# Editing a minibinder against a PqqD family protein

Our starting design is a 92-residue minibinder: KKKKLKKKKKNVWIYEVDLEDALEDKRFSAKLLEKLLYILIYYLYIIIINIEKGEDGGEIVERYKKKIKQARILLKKNKEIEKKKAKKALKQ

Its target is a PqqD family protein from Priestia megaterium: MNFQTSQNVVFTETDGEAVVLDIESGIYFGLDEVGVDIWKLIEQHGSSDKVKKNMLKMYDVQEEVLEVQLHTFLESLLEKGLITSV

Modelled complex:
């Protein structure tokens, strides 16, 4: 699947943690270290497959575990309107 | 060199930020909270300016002004919590 971050979202990061502000709604979300890595990979690649491949290089985790958790995370970002499918 | 993957709740690595609870949430560092509050104030101000230029503005402007006031109060409180977190930061 292909994604892009919403143009109405402002991202800021400190020490591997971040906040994403939806400018339109005024609602904000925290991202922990893993969420930040995924967010940046979405911005860089836009492909869930490429995000997964890069995460496997970055994290000591089995592919099957990451795939489930990544899918859940991406679905959450879509539901919140923080990313859009392309 | 690989990091350990942390599993968090059913919604994994994102959580909605309730500023009223953020001061007590150990997952939310003082540095990040301070930065969030400055950014929030900045963008809420920009939103208000755009509304006042061409909109009736009513409830929306007041909602954003209220969020700005809340954010400023939280900045003040966060400074005091930062002193307490110095003790916690020694263990991270």
């Amino acid at each position: 699947m292909n994604f892009q971050t919403s143009q109405n979202v402002v991202f800021t990061e400190t020490d591997g943690e971040a906040v994403v502000l939806d400018i339109e709604s005024g609602i904000y979300f925290g991202l922990d270290e893993v969420g930040v890595d995924i967010w940046k990979l979405i911005e860089q690649h836009g492909s869930s497959d490429k995000v997964k491949k890069n995460m496997l290089k970055m994290y000591d985790v089995q592919e099957e575990v990451l795939e489930v958790q990544l899918h859940t995370f991406l679905e959450s970002l879509l539901e919140k309107g923080l990313i859009t499918s392309v | 060199k690989k990091k350990k993957l942390k599993k968090k709740k059913k919604n994994v690595w994102i959580y909605e930020v309730d500023l009223e609870d953020a001061l007590e949430d150990k997952r939310f560092s003082a540095k990040l909270l301070e930065k969030l509050l400055y950014i929030l104030i900045y963008y809420l101000y920009i939103i208000i300016i755009n509304i006042e230029k061409g909109e009736d503005g009513g409830e929306i402007v007041e909602r954003y002004k209220k969020k700005i006031k809340q954010a400023r109060i939280l900045l003040k409180k966060n400074k005091e919590i930062e002193k307490k977190k110095a003790k916690k930061a020694l263990k991270q």

All structures here are computed, and each change in binding reflects a model's assessment of the interface, not a measurement.

The binder's opening loop rests Leu5 against target Val34, Tyr59 and Val61. Its strand pairs through the backbones of Tyr15 and Val17 with target Gly30 and Tyr28. Its second helix covers the target's sheet, with Leu36 on target Val19 and Tyr28. Throughout, target residues are marked as such, and all others belong to the binder.

## Y15F

Q: Does Y15F reduce the binder's hold on the target?

A: No, the predicted hold is essentially unaffected. Tyr15 bonds to target Gly30 through its backbone, so its hydroxyl may be dispensable, though this candidate has no reliable pose to confirm that. The start remains our working design.

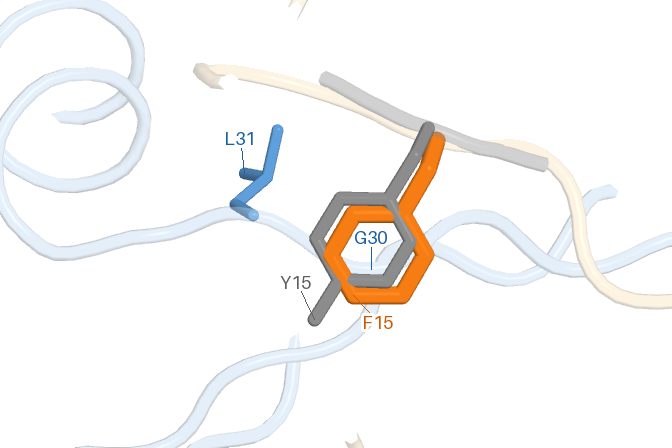
Y15F near target Gly30 and Leu31, with the old side chain gray, the new one orange and target residues blue. The close-ups each come from a single predicted structure, whose polar contacts are dashed; the text goes by what most predictions agree on, which may be fewer bonds.

## Y15R, L19P and L36M

Q: Are Y15R, L19P and L36M favorable for binding?

A: They are neutral in the prediction, and we leave them behind. Arg15 keeps the backbone bond to target Gly30, Pro19 still meets target Tyr28, and Met36 covers target Val19 and Tyr28. Methionine plausibly serves as another nonpolar cover for that patch.

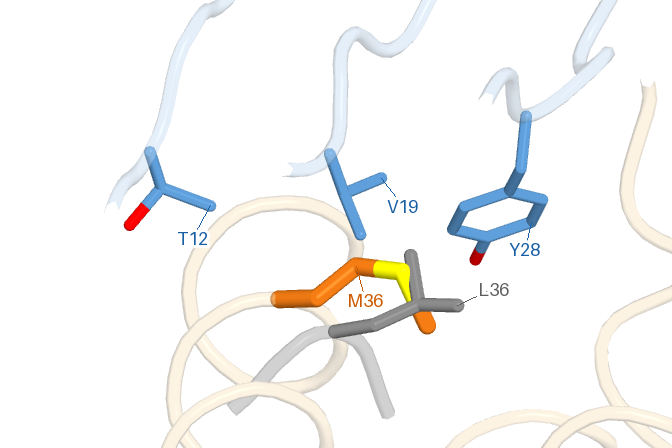
L36M beside target Thr12, Val19 and Tyr28.

## L36K

Q: Is L36K an improvement over the working design?

A: No, it is a predicted step backward. The candidate cannot be placed with confidence, but a charged lysine probably suits target Val19 and Tyr28 poorly, since burying a charge against nonpolar surface is costly.

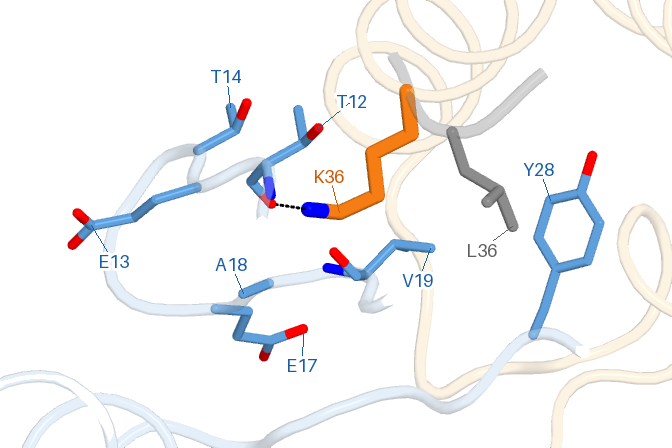
L36K with nearby target residues, including Val19 and Tyr28.

## W13L and K67R

Q: Do W13L and K67R strengthen the hold?

A: Yes, predicted binding strengthens, and this becomes the working design. Leu13, just before the strand, retains the backbone bond to target Asp32 and contact with target Val34 and Phe73, while giving up target Ile38 and Gln69. In the third helix, Lys67 only grazes target Gly26, whereas Arg67 lies against target Ile27 and Tyr28. Either edit could be responsible.

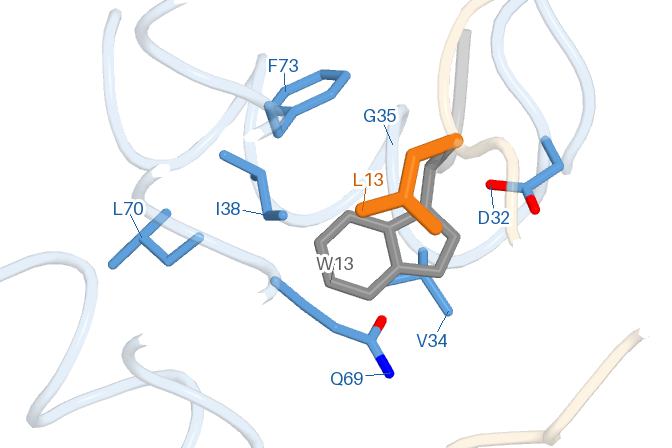
W13L among target Asp32, Val34, Ile38, Gln69 and Phe73.

## K35A and Y43I

Q: Do K35A and Y43I make a poorer binder?

A: Yes, a far poorer one by prediction, with no dependable pose. Both edits fall in the second helix. Alanine cannot supply Lys35's hydrogen bonds to target Glu13 and Thr14, and isoleucine may lack Tyr43's reach toward target Val10 and Ile23.

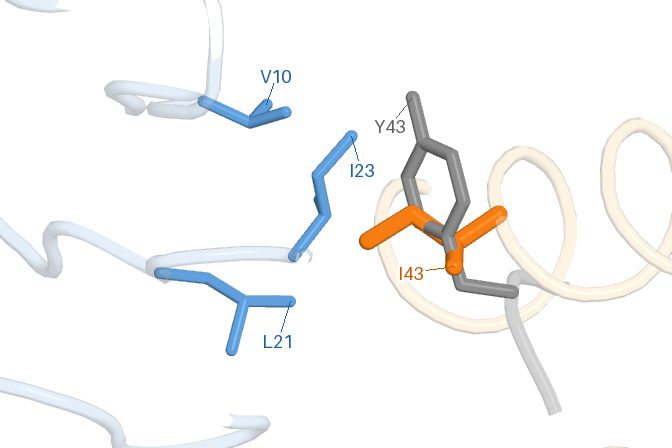
Y43I near target Val10, Leu21 and Ile23.

## V12K and F28Y

Q: Do V12K and F28Y make the binder stickier?

A: No, it is modelled as about equally sticky, so neither stays. Tyr28, in a binder loop, keeps contact with target Val19 and Gly30 and adds the target's own Tyr28. Val12 only brushes target Asp32, so Lys12's lack of a lasting contact may cost little.

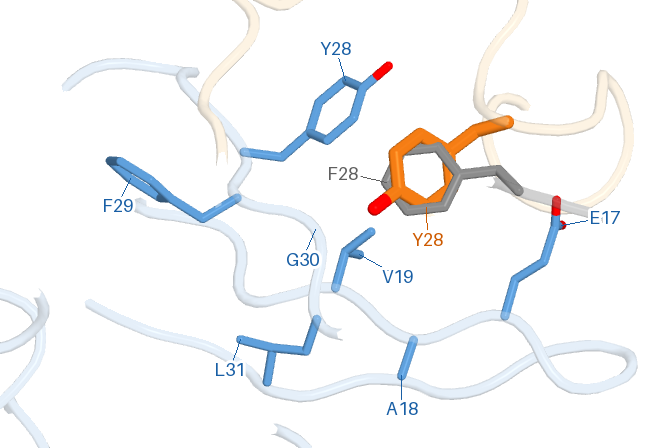
F28Y beside target Val19, Tyr28 and Gly30.

## I14N and S29R

Q: Do I14N and S29R loosen the hold?

A: Yes, the predicted hold is reduced, and the pose is uncertain. Polar asparagine probably fits badly where Ile14 meets target Phe29, Leu31 and Phe73. Arginine might also disrupt Ser29's hydrogen bonds to target Glu17, despite its complementary charge.

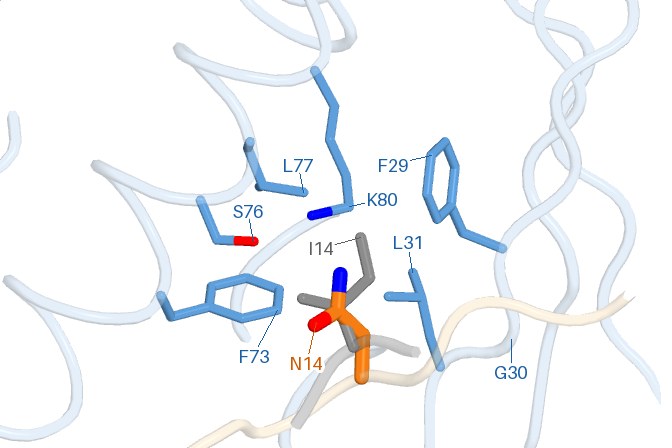
I14N near target Phe29, Leu31 and Phe73.

## I14M, K31Y and Q70L

Q: Are I14M, K31Y and Q70L a favorable set?

A: They are predicted to neither help nor harm, and the working design stands. Met14 keeps isoleucine's nonpolar partners and adds target Ser76 and Leu77. Tyr31 meets target Thr14 as lysine does, and Leu70 finds no stable partner. Extra contacts need not mean a better design.

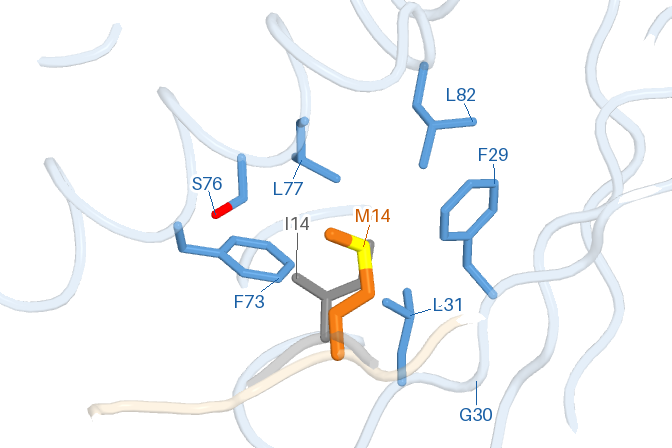
I14M among target Phe29, Leu31, Phe73, Ser76 and Leu77.

## Y15W and L36R

Q: Do Y15W and L36R improve on the working design?

A: No, they are a large computed step backward, without a trustworthy pose. Arg36 brings charge to the position facing target Val19 and Tyr28, echoing L36K. Bulky tryptophan beside target Gly30 may contribute too.

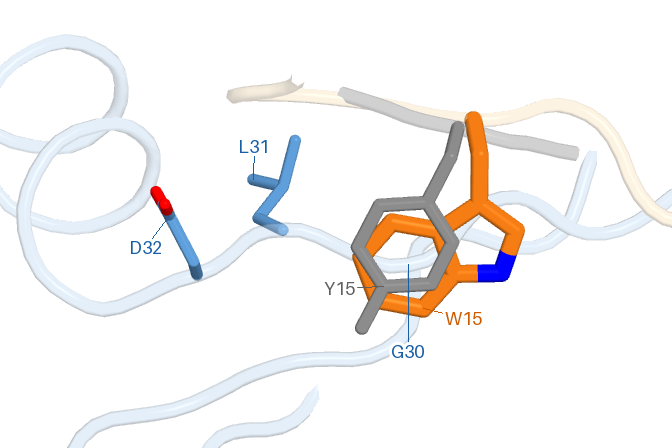
Y15W near target Gly30, Leu31 and Asp32.

## L19I, R67K and A71Y

Q: Do L19I, R67K and A71Y strengthen binding?

A: Yes, predicted binding strengthens greatly, and all three enter the working design. Leu19 has no steady partner by now, whereas Ile19, in the first helix, bonds backbone to backbone with target Gly26 and rests on target Tyr28. This may extend the strand pairing. The restored Lys67 gives up target Ile27 and Tyr28, and Tyr71 only skims target Gly26. Elsewhere, Tyr15 gains target Tyr28 and Glu16 forms a salt bridge with target Lys80. We cannot credit one edit alone.

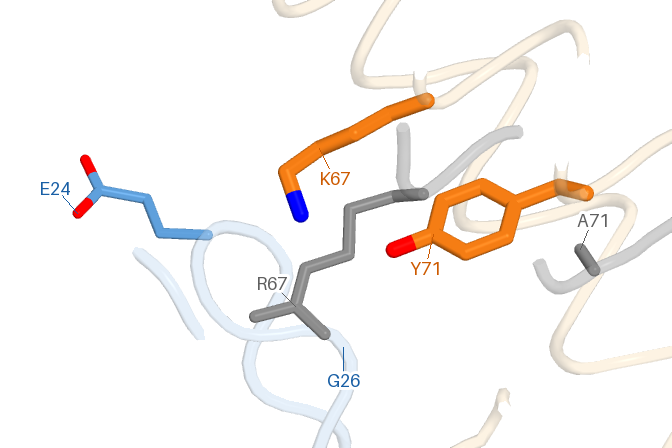
R67K and A71Y near target Glu24 and Gly26, with the old binder laid onto the new pose.

## L5V, V17A and I19L

Q: Is the candidate with L5V, V17A and I19L a poorer binder?

A: Yes, it is predicted to be much poorer. The shorter Val5 loses target Val34, Leu66 and Gln69, and Leu19 loses the backbone bond to target Gly26. Ala17 still pairs with target Tyr28 but offers less nonpolar surface. These losses may add up.

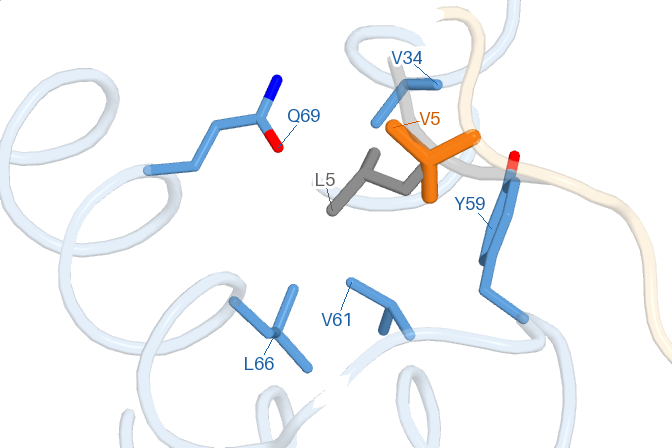
L5V among target Val34, Tyr59, Val61, Leu66 and Gln69.

## Y15R and L40Y

Q: Do Y15R and L40Y make the binder stickier?

A: No, far less sticky in the model. Arg15 keeps its backbone bond but loses tyrosine's packing against target Val19, Tyr28 and Gly30. Although an earlier candidate tolerates Y15R, the ring now has more partners to lose. Tyr40 retains target Leu21, Ile23 and Gly26, but its bulk could also matter.

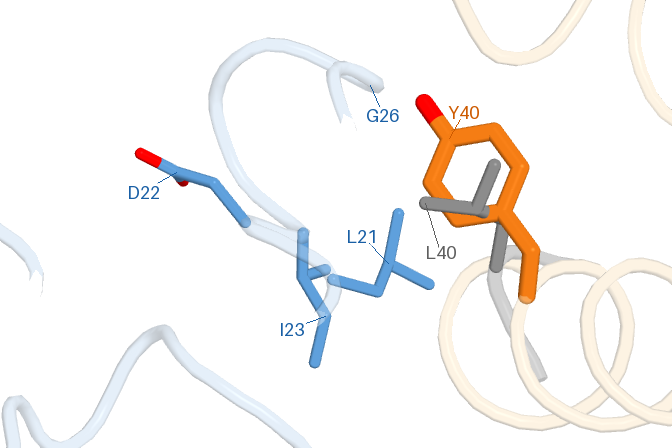
L40Y beside target Leu21, Ile23 and Gly26.

## L5I and L32I

Q: Do L5I and L32I reduce the hold?

A: Yes, the computed hold weakens. Ile32 keeps target Val19 and adds target Thr14 and Glu17, but Ile5 comes away from the pocket around target Val34, Tyr59 and Val61. Branching next to the backbone may be the wrong shape there.

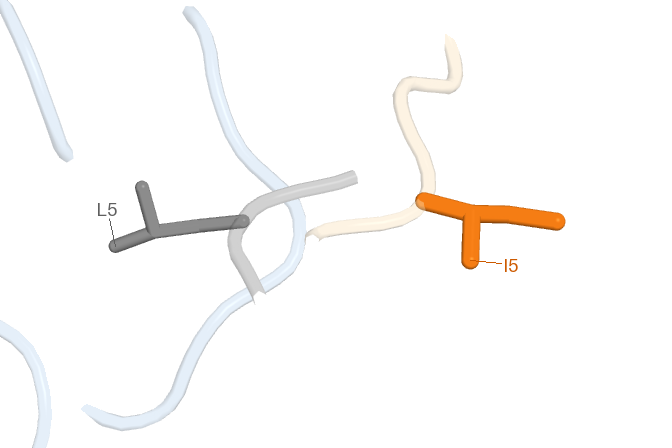
L5I, with the old binder laid onto the new pose and no target residue close enough to draw.

## Y15S and L36A

Q: Are Y15S and L36A favorable edits?

A: No, they are predicted to be strongly unfavorable. Ser15 loses the pairing with target Gly30, and Ala36 keeps target Tyr28 but loses target Val19 and Leu21. The binder shifts, suggesting that these small side chains together cannot keep it seated.

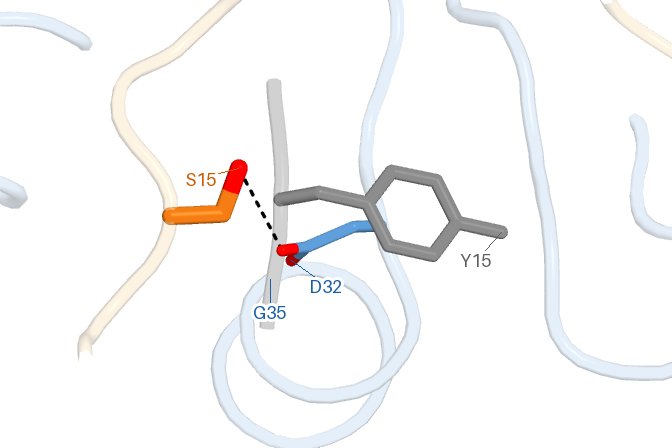
Y15S near target Asp32 and Gly35, with the old binder laid onto the new pose.

## K6S

Q: Is K6S an improvement over the working design?

A: Yes, a predicted improvement, which we carry forward. Lys6 scarcely reaches target Gln69, whereas the backbones of Ser6 and Lys7 both hydrogen-bond to it. Lys9 also gains target Val34, and Val12 pairs with the backbone of target Asp32. Since the new bonds use the binder's backbone, serine probably helps by letting the loop settle differently.

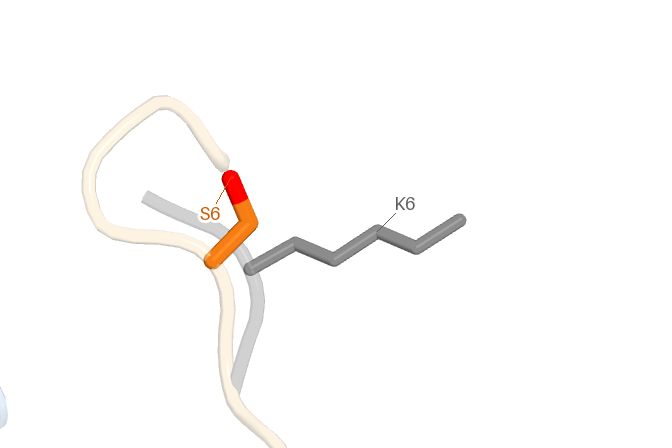
K6S, with no target residue close enough to draw.

## L5T and V17A

Q: Do L5T and V17A strengthen the hold?

A: No, predicted binding gets far weaker. Smaller, polar Thr5 keeps only target Tyr59, and the neighboring backbone bonds to target Gln69 disappear. Ala17 again retains target Tyr28. This suggests a lost loop anchor, though V17A may share the blame.

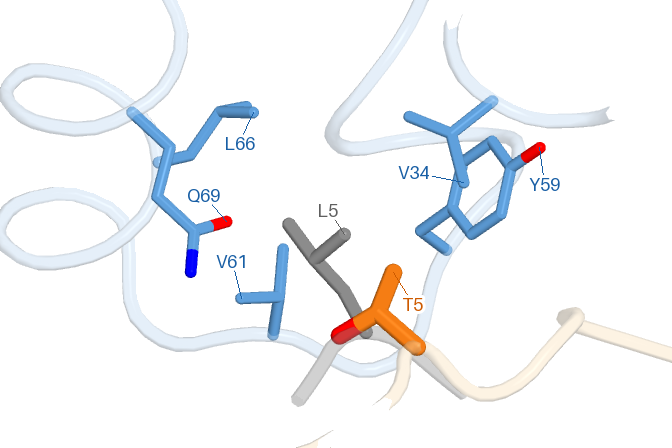
L5T near target Val34, Tyr59, Val61 and Gln69.

## I14F

Q: Is the I14F candidate a poorer binder?

A: Yes, far poorer by prediction. Phe14 reaches target Phe29, Phe73, Leu77 and Lys80 but loses Ile14's backbone bond to target Gly30. Lys9's salt bridge to target Asp32 and Lys7's bond to target Gln69 also go. Accommodating the ring seems to disturb both strand and loop.

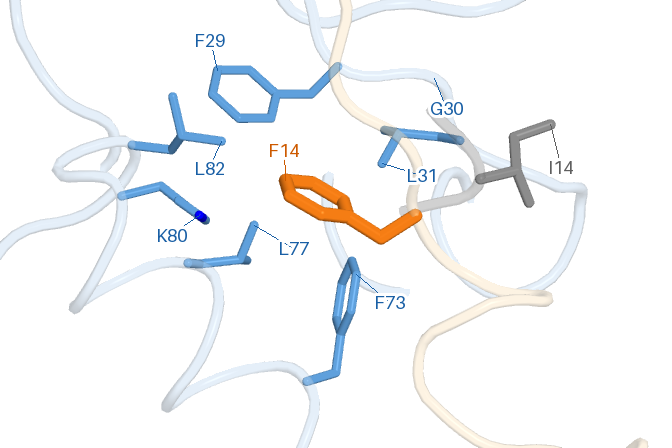
I14F among target Phe29, Gly30, Phe73, Leu77 and Lys80.

## V12F, A22L and Q92N

Q: Do V12F, A22L and Q92N make the binder stickier?

A: No, it is expected to be much less sticky, and its placement is unresolved. Val12 now nestles against target Val34, Gly35 and Phe73, and Ala22 against target Tyr28, so enlarging either might cause crowding. Terminal Gln92 has no lasting contact to lose.

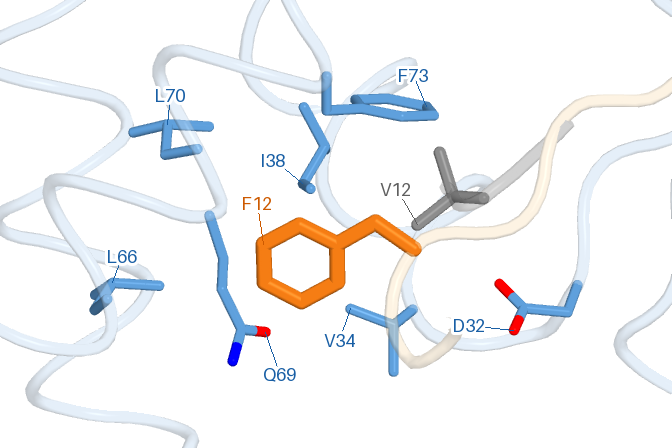
V12F near target Asp32, Val34 and Phe73.

## V12F and Y15E

Q: Do V12F and Y15E reduce the hold?

A: Yes, the predicted hold is reduced. Phe12 keeps valine's contacts and adds target Ile38 and Gln69, so the ring can fit. Glu15 preserves its backbone bond but loses packing against target Tyr28, Phe29 and Gly30, a plausible cause that this pair cannot isolate.

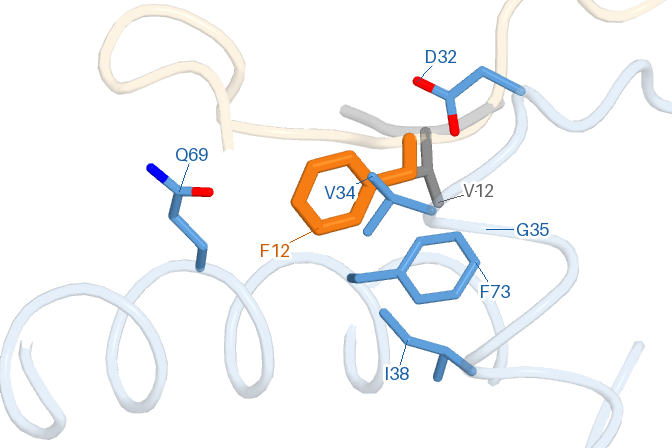
V12F among target Val34, Gly35, Ile38, Gln69 and Phe73.

## The final design and what the target wants

The best design is the K6S candidate, which also carries W13L, L19I and A71Y, with position 67 back to lysine. Its interface is confidently modelled, and its predicted binding is far better than the start's.

Final sequence: KKKKLSKKKKNVLIYEVDIEDALEDKRFSAKLLEKLLYILIYYLYIIIINIEKGEDGGEIVERYKKKIKQYRILLKKNKEIEKKKAKKALKQ

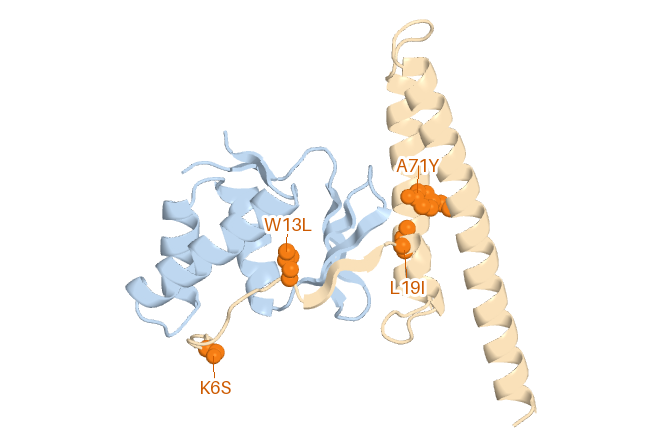
The final complex, with the target pale blue, the binder pale orange and side chains that differ from the start as orange spheres.

The predictions favor backbone pairing from binder positions 12, 14, 15, 17 and 19 to target Asp32, Gly30, Tyr28 and Gly26. Along that stretch they favor isoleucine at 14, where phenylalanine alone is very costly. Leucine at 13, tyrosine at 15 and isoleucine at 19 also appear preferred, although that evidence comes from combined edits.

In the opening loop, they favor leucine at 5, against target Val34, Tyr59 and Val61, followed by serine at 6. Over the target's sheet, they favor a sizeable nonpolar residue at 36, leucine or perhaps methionine, with Lys35, Leu40 and Tyr43 retained. They argue against positive charge at 36, against shrinking or reshaping Leu5, and against bulk that gains side-chain contacts at the expense of backbone pairing.